# Tuning a minibinder against a DnaJ-like protein

The target is a DnaJ-like protein from Natrialbaceae, possibly just one domain of it.

Target sequence: MSDENTEVTDHIAWPNSFPRTPPAERTSYPGGFQVTRSEAFQNVLEELATWDGITDVQLKSGAEHQTRNPNKPYANASAEDPGVVAYFTKDGEQMAAACDRWDNLRDNAQDLYHFLHETRMQEQ

Starting binder: MIRVRIIDRDSGLILRDEEYPDDDVDDVISDLVSLLKSRGYTKYHLFESRGKDRTVIKIYFDRGILLEITVR

Predicted starting complex, target first:
């Protein structure tokens, strides 16, 4: 039996329909991203701000987020759940995009940024 | 109603296109994700768009495989 359903720090509002990556299957991103955790979260936010018709952006994770900047975790916050999920409204439709493939918040946030960026480029 | 497509994005080929009774989307997703994992695919990204007439869920795997689920 897996313990992957144990929730210790979960203010991540993971969508019900999104399957979770089991902890044993998570690794670090090969080669490593060359950004900090804060930069990775900022990259996601800036990418969504670039999309036409975007409102109501909420970037959530398994770590405690800053009171002054609720879309970013505290630099030193730990999280047993490394997943990152972005909620937003585009042209009146409610959307969510998420990544929990990697074993840490930075890699999941930066990989999510790349996914969103490439999704926007394909729409051009 | 649940419509499932499995798409090879690199070739554009639709590998599966089926409709299911619409009583448990979570079981459909779980079964199909398990099937794709058993064939060596790794899930990377998830995306959901909730429109007024349907919800579309996209689960992206490596090697260009997309599992697309439409709930009406």
């Amino acid at each position: 039996m897996s313990d992957e359903n144990t929730e210790v720090t979960d203010h991540i509002a993971w969508p019900n329909s999104f399957p979770r990556t089991p902890p044993a299957e998570r690794t670090s991103y090969p080669g490593g991203f060359q950004v900090t955790r804060s930069e990775a979260f900022q990259n996601v936010l800036e990418e969504l701000a670039t999309w036409d018709g975007i409102t109501d952006v909420q970037l959530k994770s398994g770590a405690e987020h800053q009171t002054r900047n609720p879309n970013k975790p505290y630099a030193n916050a730990s999280a047993e759940d490394p997943g990152v999920v972005a909620y937003f409204t585009k042209d009146g439709e409610q959307m969510a995009a998420a990544c929990d493939r990697w074993d840490n918040l930075r890699d999941n946030a930066q990989d999510l940024y790349h996914f969103l960026h490439e999704t926007r480029m394909q729409e051009q | 109603m649940i419509r499932v497509r499995i798409i090879d994005r690199d070739s554009g080929l639709i590998l599966r296109d089926e409709e299911y009774p619409d009583d448990d989307v979570d079981d459909v997703i779980s079964d199909l994700v398990s099937l794709l994992k058993s064939r060596g695919y790794t899930k990377y990204h998830l995306f959901e768009s909730r429109g007024k007439d349907r919800t579309v869920i996209k689960i992206y795997f490596d090697r260009g495989i997309l599992l697309e689920i439409t709930v009406r």

Every structure here is computed, and the effect of each replacement is inferred from those models rather than measured.

## 1. What do p.Phe47His and p.Ser49Glu do to the binder?

Prediction: a large loss. Originally, Phe47 rests on the target's Met95, Ala97 and Phe115, while Ser49 hydrogen-bonds to its Glu93. The variant cannot be placed reliably. A polar ring on a greasy patch and an acid beside another acid are both plausible causes. The starting design remains the incumbent.

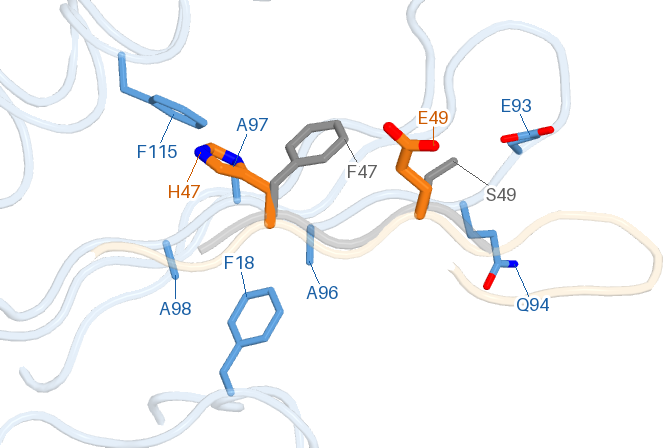
The p.Phe47His and p.Ser49Glu variant overlaid on the earlier pose near target Glu93, Ala97 and Phe115, with old side chains gray, new ones orange and target residues blue. Throughout, dashed lines are the polar contacts of just the one model drawn; the text follows the consensus of the predictions, so the two can differ.

## 2. How do p.His45Tyr and p.Phe47Asp fare?

Prediction: the modelled interface deteriorates sharply. The binder's His45 lies against target Cys99, Asp111 and Phe115 and hydrogen-bonds to Asp111. With a larger ring there and a charge facing the hydrophobic patch at 47, no dependable binding mode emerges. Either could be responsible, and neither is kept.

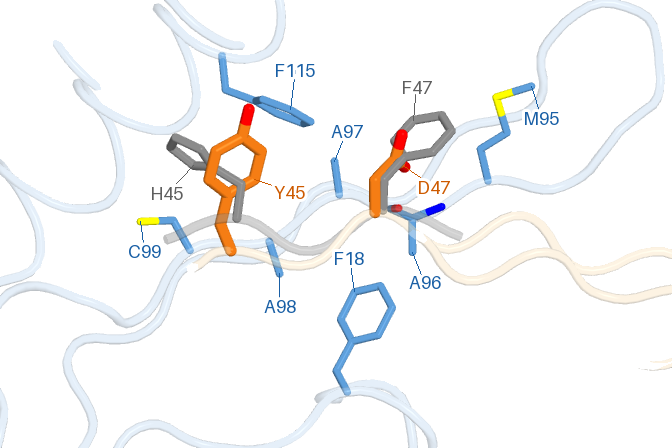
The p.His45Tyr and p.Phe47Asp variant overlaid on the earlier pose, by target Met95, Cys99 and Phe115.

## 3. What follows from p.Arg9Ser, p.Lys43Arg and p.Tyr60Gln?

Prediction: affinity falls steeply. Arg43 retains lysine's hydrogen bond to target Thr21 and salt bridge to Asp100, but loses the bond to Pro19's backbone. Gln60 gives up tyrosine's packing on target Phe115, and Ser9 loses a marginal touch with Gln122. Removing the aromatic contact may matter, though it is not tested alone. The incumbent stays.

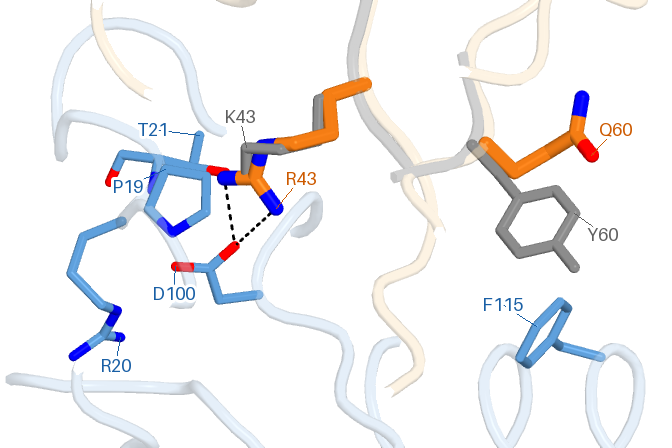
Replacements p.Lys43Arg and p.Tyr60Gln with target Pro19, Thr21, Asp100 and Phe115.

## 4. What happens with p.Lys37Arg and p.Leu46Ile?

Prediction: a much weaker binder. Arg37, on the helix, preserves the salt bridge to target Glu25 and adds packing on Pro22. Ile46, on the binder's third strand, keeps its backbone bond to target Ala98 but stops packing against it. The binder's Lys43 also slips off target Pro19, so these conservative replacements may shift the neighboring loop. Both are dropped.

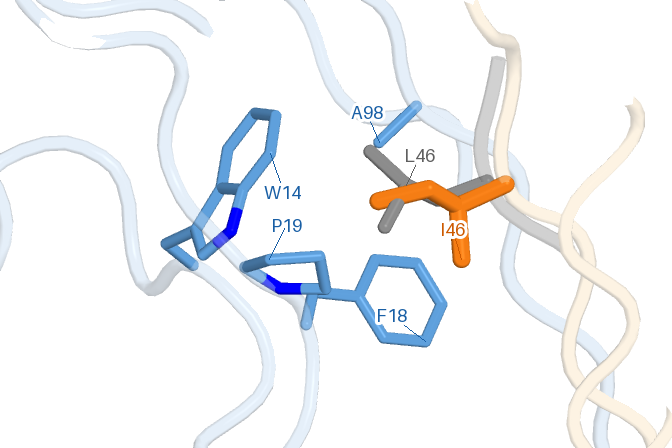
Replacement p.Leu46Ile beside target Trp14, Phe18, Pro19 and Ala98.

## 5. Where do p.Lys43Glu and p.Arg50Lys lead?

Prediction: a loss. Glu43 only grazes the target, forfeiting lysine's bonds to Pro19, Thr21 and Asp100. Lys50 maintains the backbone pairing with target Gln94. The charge reversal near acidic Asp100 is the likelier culprit, and the incumbent stands.

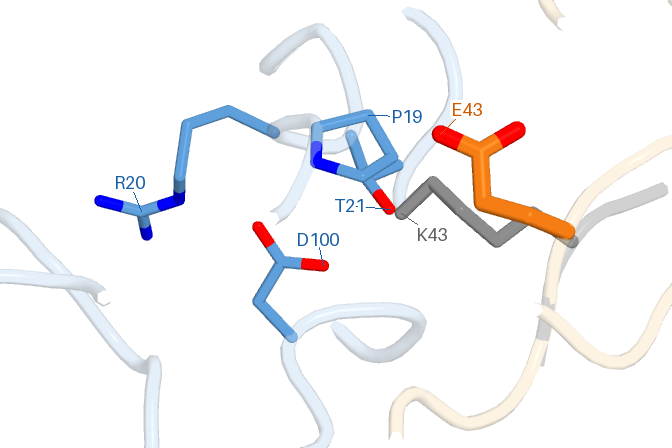
Replacement p.Lys43Glu near target Pro19, Thr21 and Asp100.

## 6. What is the effect of p.Ile29Val and p.Tyr44Phe?

Prediction: the variant binds more weakly. Shorter Val29, on the helix, hardly reaches target Ser17 and Pro19. Phe44 leaves tyrosine's seat on target Arg101 and Trp102 for Pro19, and the binder's Thr42 and Lys43 lose contacts too. The hydroxyl may help orient the ring. Neither replacement is retained.

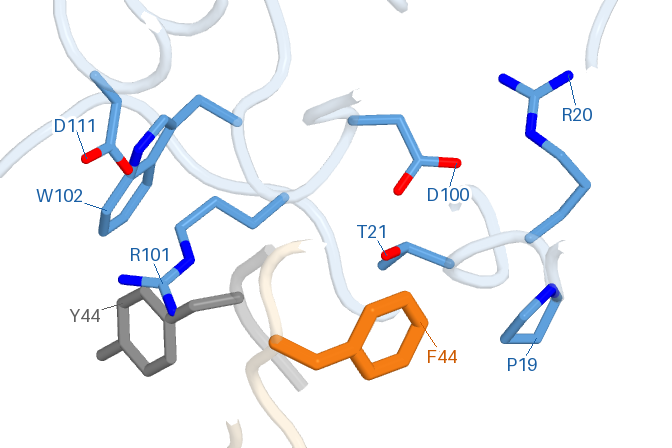
Replacement p.Tyr44Phe among target Pro19, Arg101 and Trp102.

## 7. How does the binder respond to p.Tyr44Trp and p.Ser49Tyr?

Prediction: a large loss. Trp44 still packs on target Arg101 and Trp102. Tyr49 still touches target Met95 but lacks the hydrogen bond to Glu93, and the binder's Lys43 loses its bond to Pro19's backbone. These modest differences do not fully explain the drop. The incumbent is unchanged.

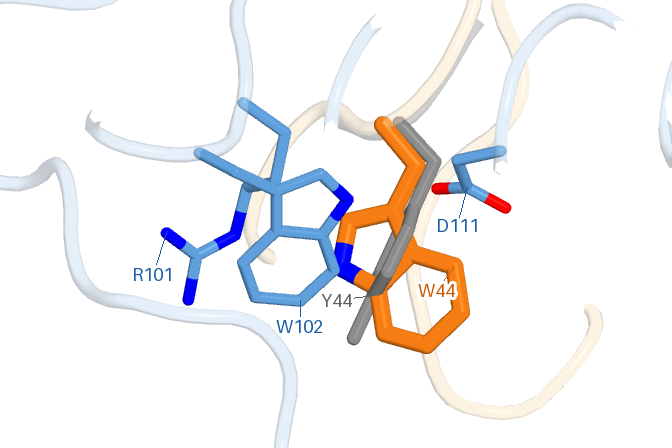
Replacement p.Tyr44Trp by target Arg101, Trp102 and Asp111.

## 8. What about p.Arg50Lys with p.Ile69Leu?

Prediction: the modelled interface improves. Position 50 pairs with target Gln94 through its backbone as before, and position 69 makes no stable contact with either side chain. The binder's Asp26 gains a hydrogen bond to target Ser17, but that also appears in losing trials, so the contacts leave the gain unexplained. This variant becomes the incumbent.

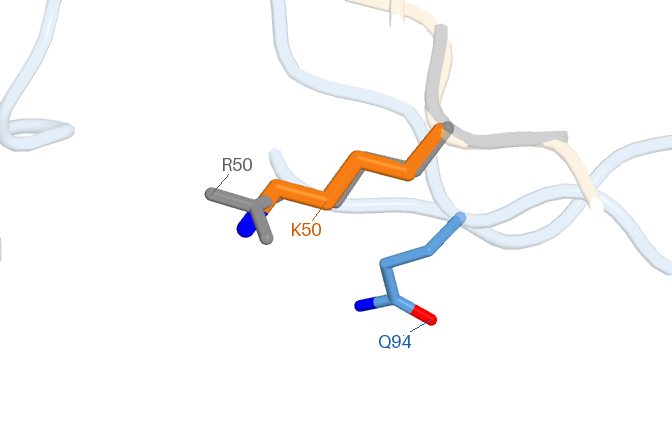
Replacement p.Arg50Lys next to target Gln94.

## 9. What do p.Tyr44Phe and p.His45Thr bring?

Prediction: affinity falls a long way. Phe44 again moves from target Arg101 and Trp102 to Pro19. Thr45 holds on to target Phe115 but loses Cys99 and Asp111, hydrogen bond included, probably for lack of reach. Both replacements are discarded.

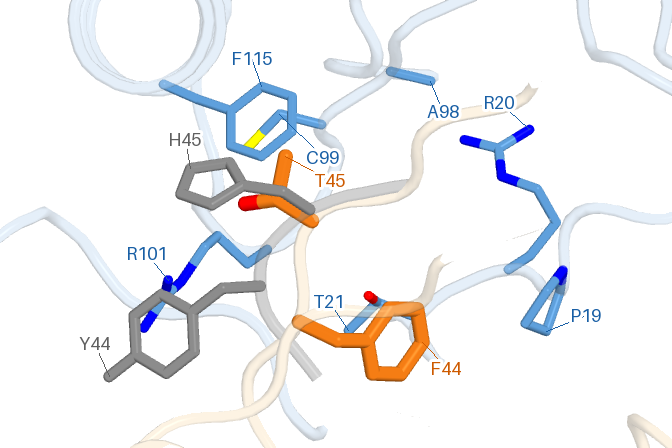
Replacements p.His45Thr and p.Tyr44Phe with target Pro19, Cys99, Arg101 and Phe115.

## 10. How do p.Phe47Leu and p.Ile59Val play out?

Prediction: a weaker binder. Leu47 covers the same target residues as phenylalanine: Met95, Ala97 and Phe115. Val59, one carbon smaller than isoleucine, no longer reaches target Pro19, and the binder's Ile29, Thr42 and Lys43 each shed a contact. Looser packing around that target loop may be the cost. The incumbent holds.

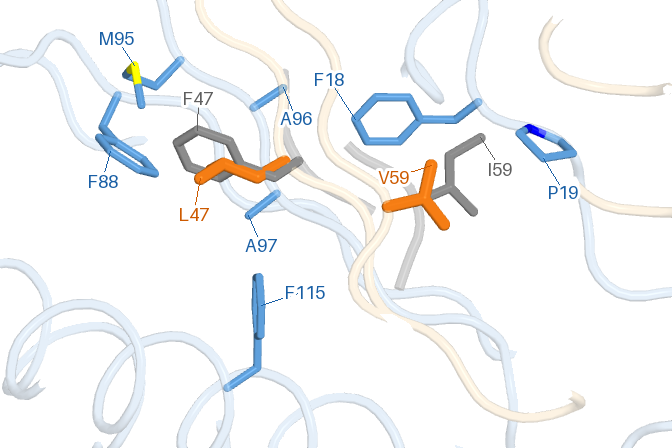
Replacements p.Phe47Leu and p.Ile59Val with target Pro19, Met95, Ala97 and Phe115.

## 11. What comes of p.Leu46Met, p.Glu48Arg and p.Tyr60Ile?

Prediction: the modelled interface deteriorates. Met46 extends to target Trp14, Arg48 adds packing on Ala96, and Ile60 stays on Phe115. The backbone bonds to target Ala96 and Ala98 survive. Nothing in these contacts accounts for the loss, and the trio is set aside.

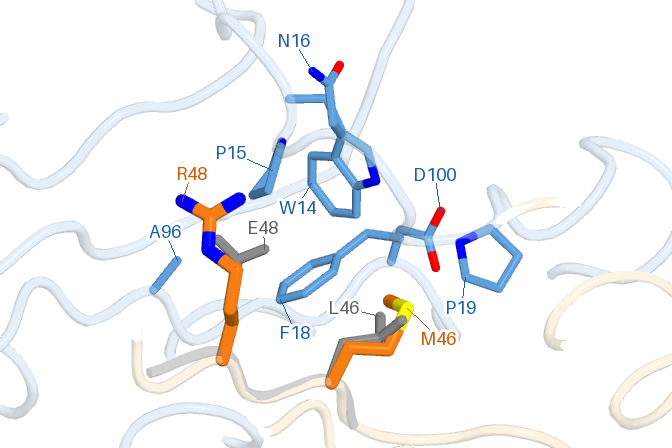
Replacements p.Leu46Met and p.Glu48Arg near target Trp14, Phe18 and Ala96.

## 12. What results from p.His45Ser, p.Leu46Met and p.Ile57Met?

Prediction: the variant binds far more weakly. Met46 again reaches target Trp14, and Met57 turns a faint touch on Ser17 into packing. Ser45, however, abandons target Cys99 and Asp111, while the binder's Tyr44 loses Trp102. The resemblance to trial 9 suggests that histidine is hard to replace. The incumbent stays.

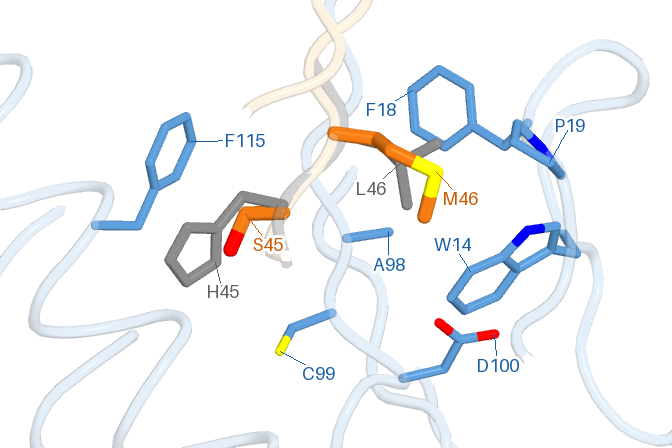
Replacements p.Leu46Met and p.His45Ser with target Trp14, Phe18, Cys99 and Phe115.

## 13. How do p.Leu46Val and p.Ser49Gly compare with the incumbent?

Prediction: a loss. Val46 preserves packing on target Phe18 and Pro19 and the backbone bond to Ala98. Gly49 has no side chain to bond with target Glu93 or rest on Met95, and its flexibility may loosen the strand. Neither is carried forward.

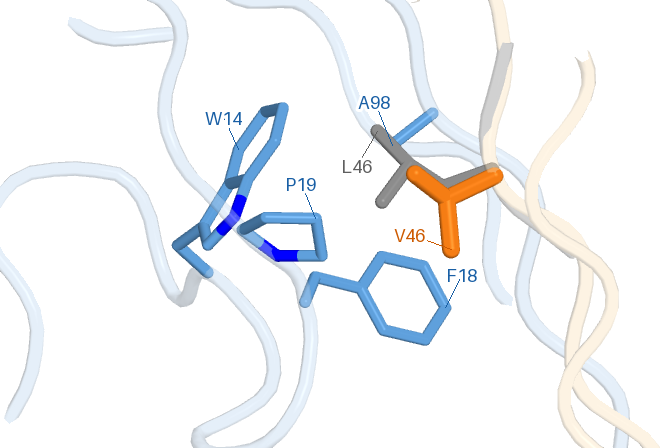
Replacement p.Leu46Val facing target Trp14, Phe18, Pro19 and Ala98.

## 14. What changes with p.Lys43Val and p.Phe47Leu?

Prediction: affinity rises. Val43 surrenders lysine's bonds to target Pro19, Thr21 and Asp100 and merely brushes Arg101. Leu47 packs on target Ala97 and Phe115, without Met95. The contacts do not explain the gain, but they show that lysine's polar network is dispensable here; exposed salt bridges often add little because water competes for them. This variant is the new incumbent.

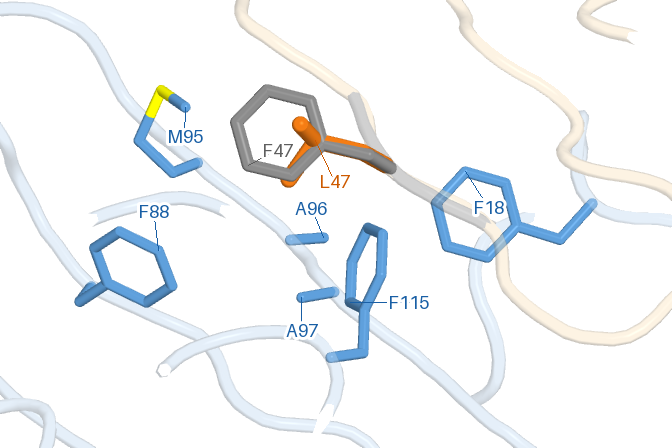
Replacement p.Phe47Leu near target Met95, Ala97 and Phe115.

## 15. What do p.Lys50Pro and p.Arg54Lys mean for binding?

Prediction: a large loss. Pro50 packs on target Gln94 and Met95, but the backbone bond to Gln94 disappears, consistent with proline's missing amide hydrogen. Lys54 drops arginine's salt bridge to target Glu93, and the binder's Ser49 loses Glu93 and Met95. This end of the strand pairing seems to fray, and the incumbent remains.

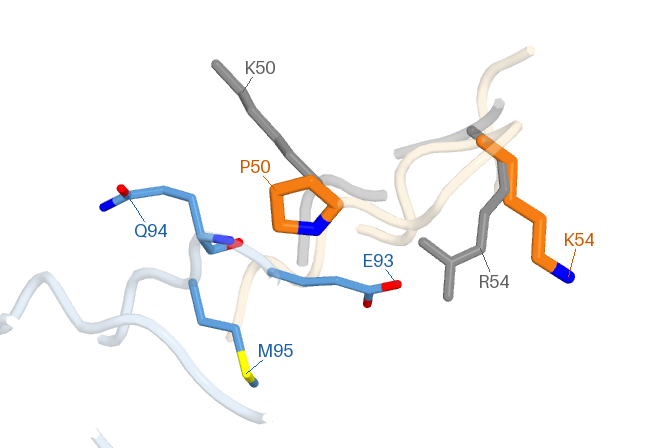
Replacements p.Lys50Pro and p.Arg54Lys by target Glu93, Gln94 and Met95.

## 16. How do p.Asp31Arg, p.Leu46Ser and p.Ser49Arg fare?

Prediction: the variant binds more tightly. Arg49 reaches beyond serine's partners, forming salt bridges with target Asp91 and Glu93 and a hydrogen bond to Lys90's backbone while still packing on Met95. Ser46 loses packing on target Trp14, Pro19 and Ala98 but keeps Phe18 and the backbone bond. Position 31 remains away from the interface. A long, positive side chain at an acidic turn is an appealing explanation, though not isolated. All three enter the incumbent.

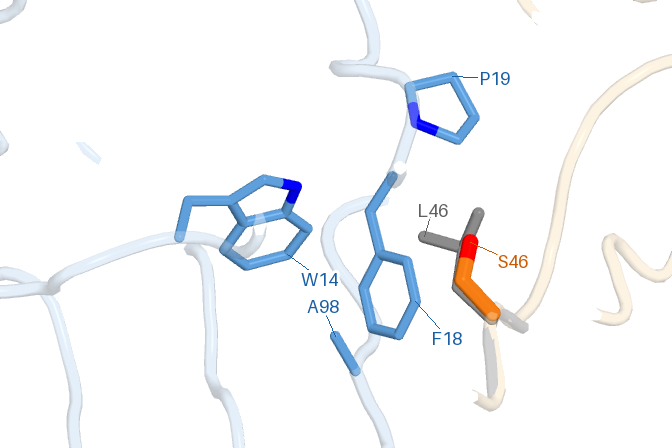
Replacement p.Leu46Ser beside target Trp14, Phe18, Pro19 and Ala98.

## 17. What happens with p.Leu47Glu and p.Glu48Pro?

Prediction: the modelled interface deteriorates severely, leaving no trustworthy pose. Glu47 would put a charge where leucine meets target Met95, Ala97 and Phe115. Pro48 would likely disrupt the backbone pairing with target Ala96. Either could be enough, and both are rejected.

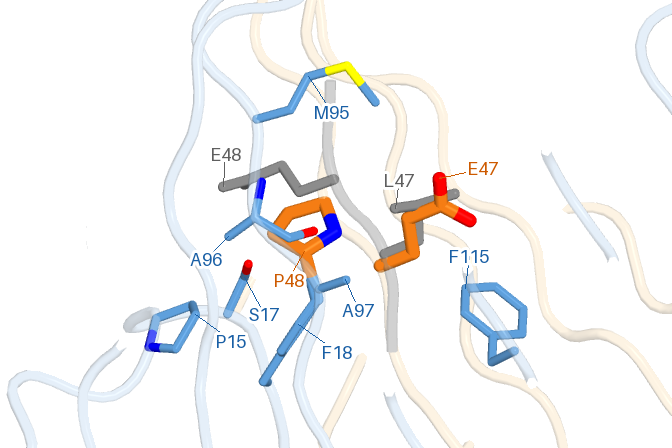
The p.Glu48Pro and p.Leu47Glu variant overlaid on the earlier pose, near target Met95, Ala96, Ala97 and Phe115.

## The resulting design

The best design comes from trial 16 and is expected to be a much stronger binder than the start, with a confidently modelled interface. It carries p.Asp31Arg, p.Lys43Val, p.Leu46Ser, p.Phe47Leu, p.Ser49Arg, p.Arg50Lys and p.Ile69Leu.

Final binder: MIRVRIIDRDSGLILRDEEYPDDDVDDVISRLVSLLKSRGYTVYHSLERKGKDRTVIKIYFDRGILLELTVR

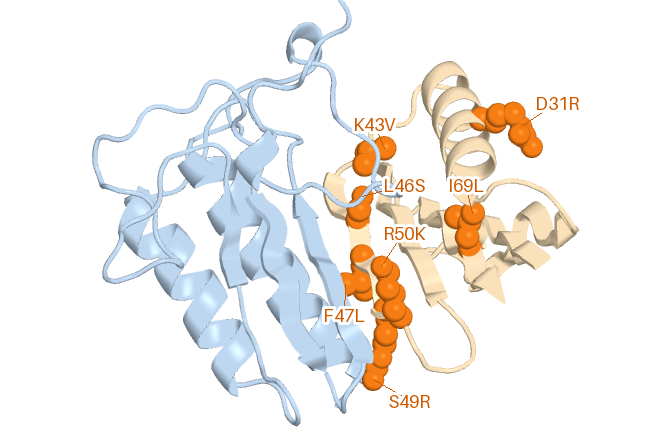
The final complex, with the target pale blue, the binder pale orange and side chains that differ from the start as orange spheres.

## What this target wants

The predictions favor a binder strand that pairs with the target's, joining the backbones of binder positions 46, 48 and 50 to target Ala98, Ala96 and Gln94. Since replacements always came in groups, individual side-chain preferences are inferences.

Along that strand, the models favor Tyr44 against target Arg101 and Trp102, His45 bonded to Asp111, and leucine or phenylalanine at 47 over Met95, Ala97 and Phe115. Binder Arg49 and Arg54 suit the target's acidic Asp91–Glu93 turn. Around the strand, the binder's Ile29 and Ile59 cover the target's Ser17–Pro19 loop, Tyr60 rests on Phe115, and Lys37 pairs with Glu25. Binder position 43 needs no charge, and 46 can be as small as serine.

The predictions argue against proline at binder positions 48 and 50, polar or charged residues at 47, glutamate at 43 or 49, replacing Tyr44 or His45, and shortening Ile29 or Ile59.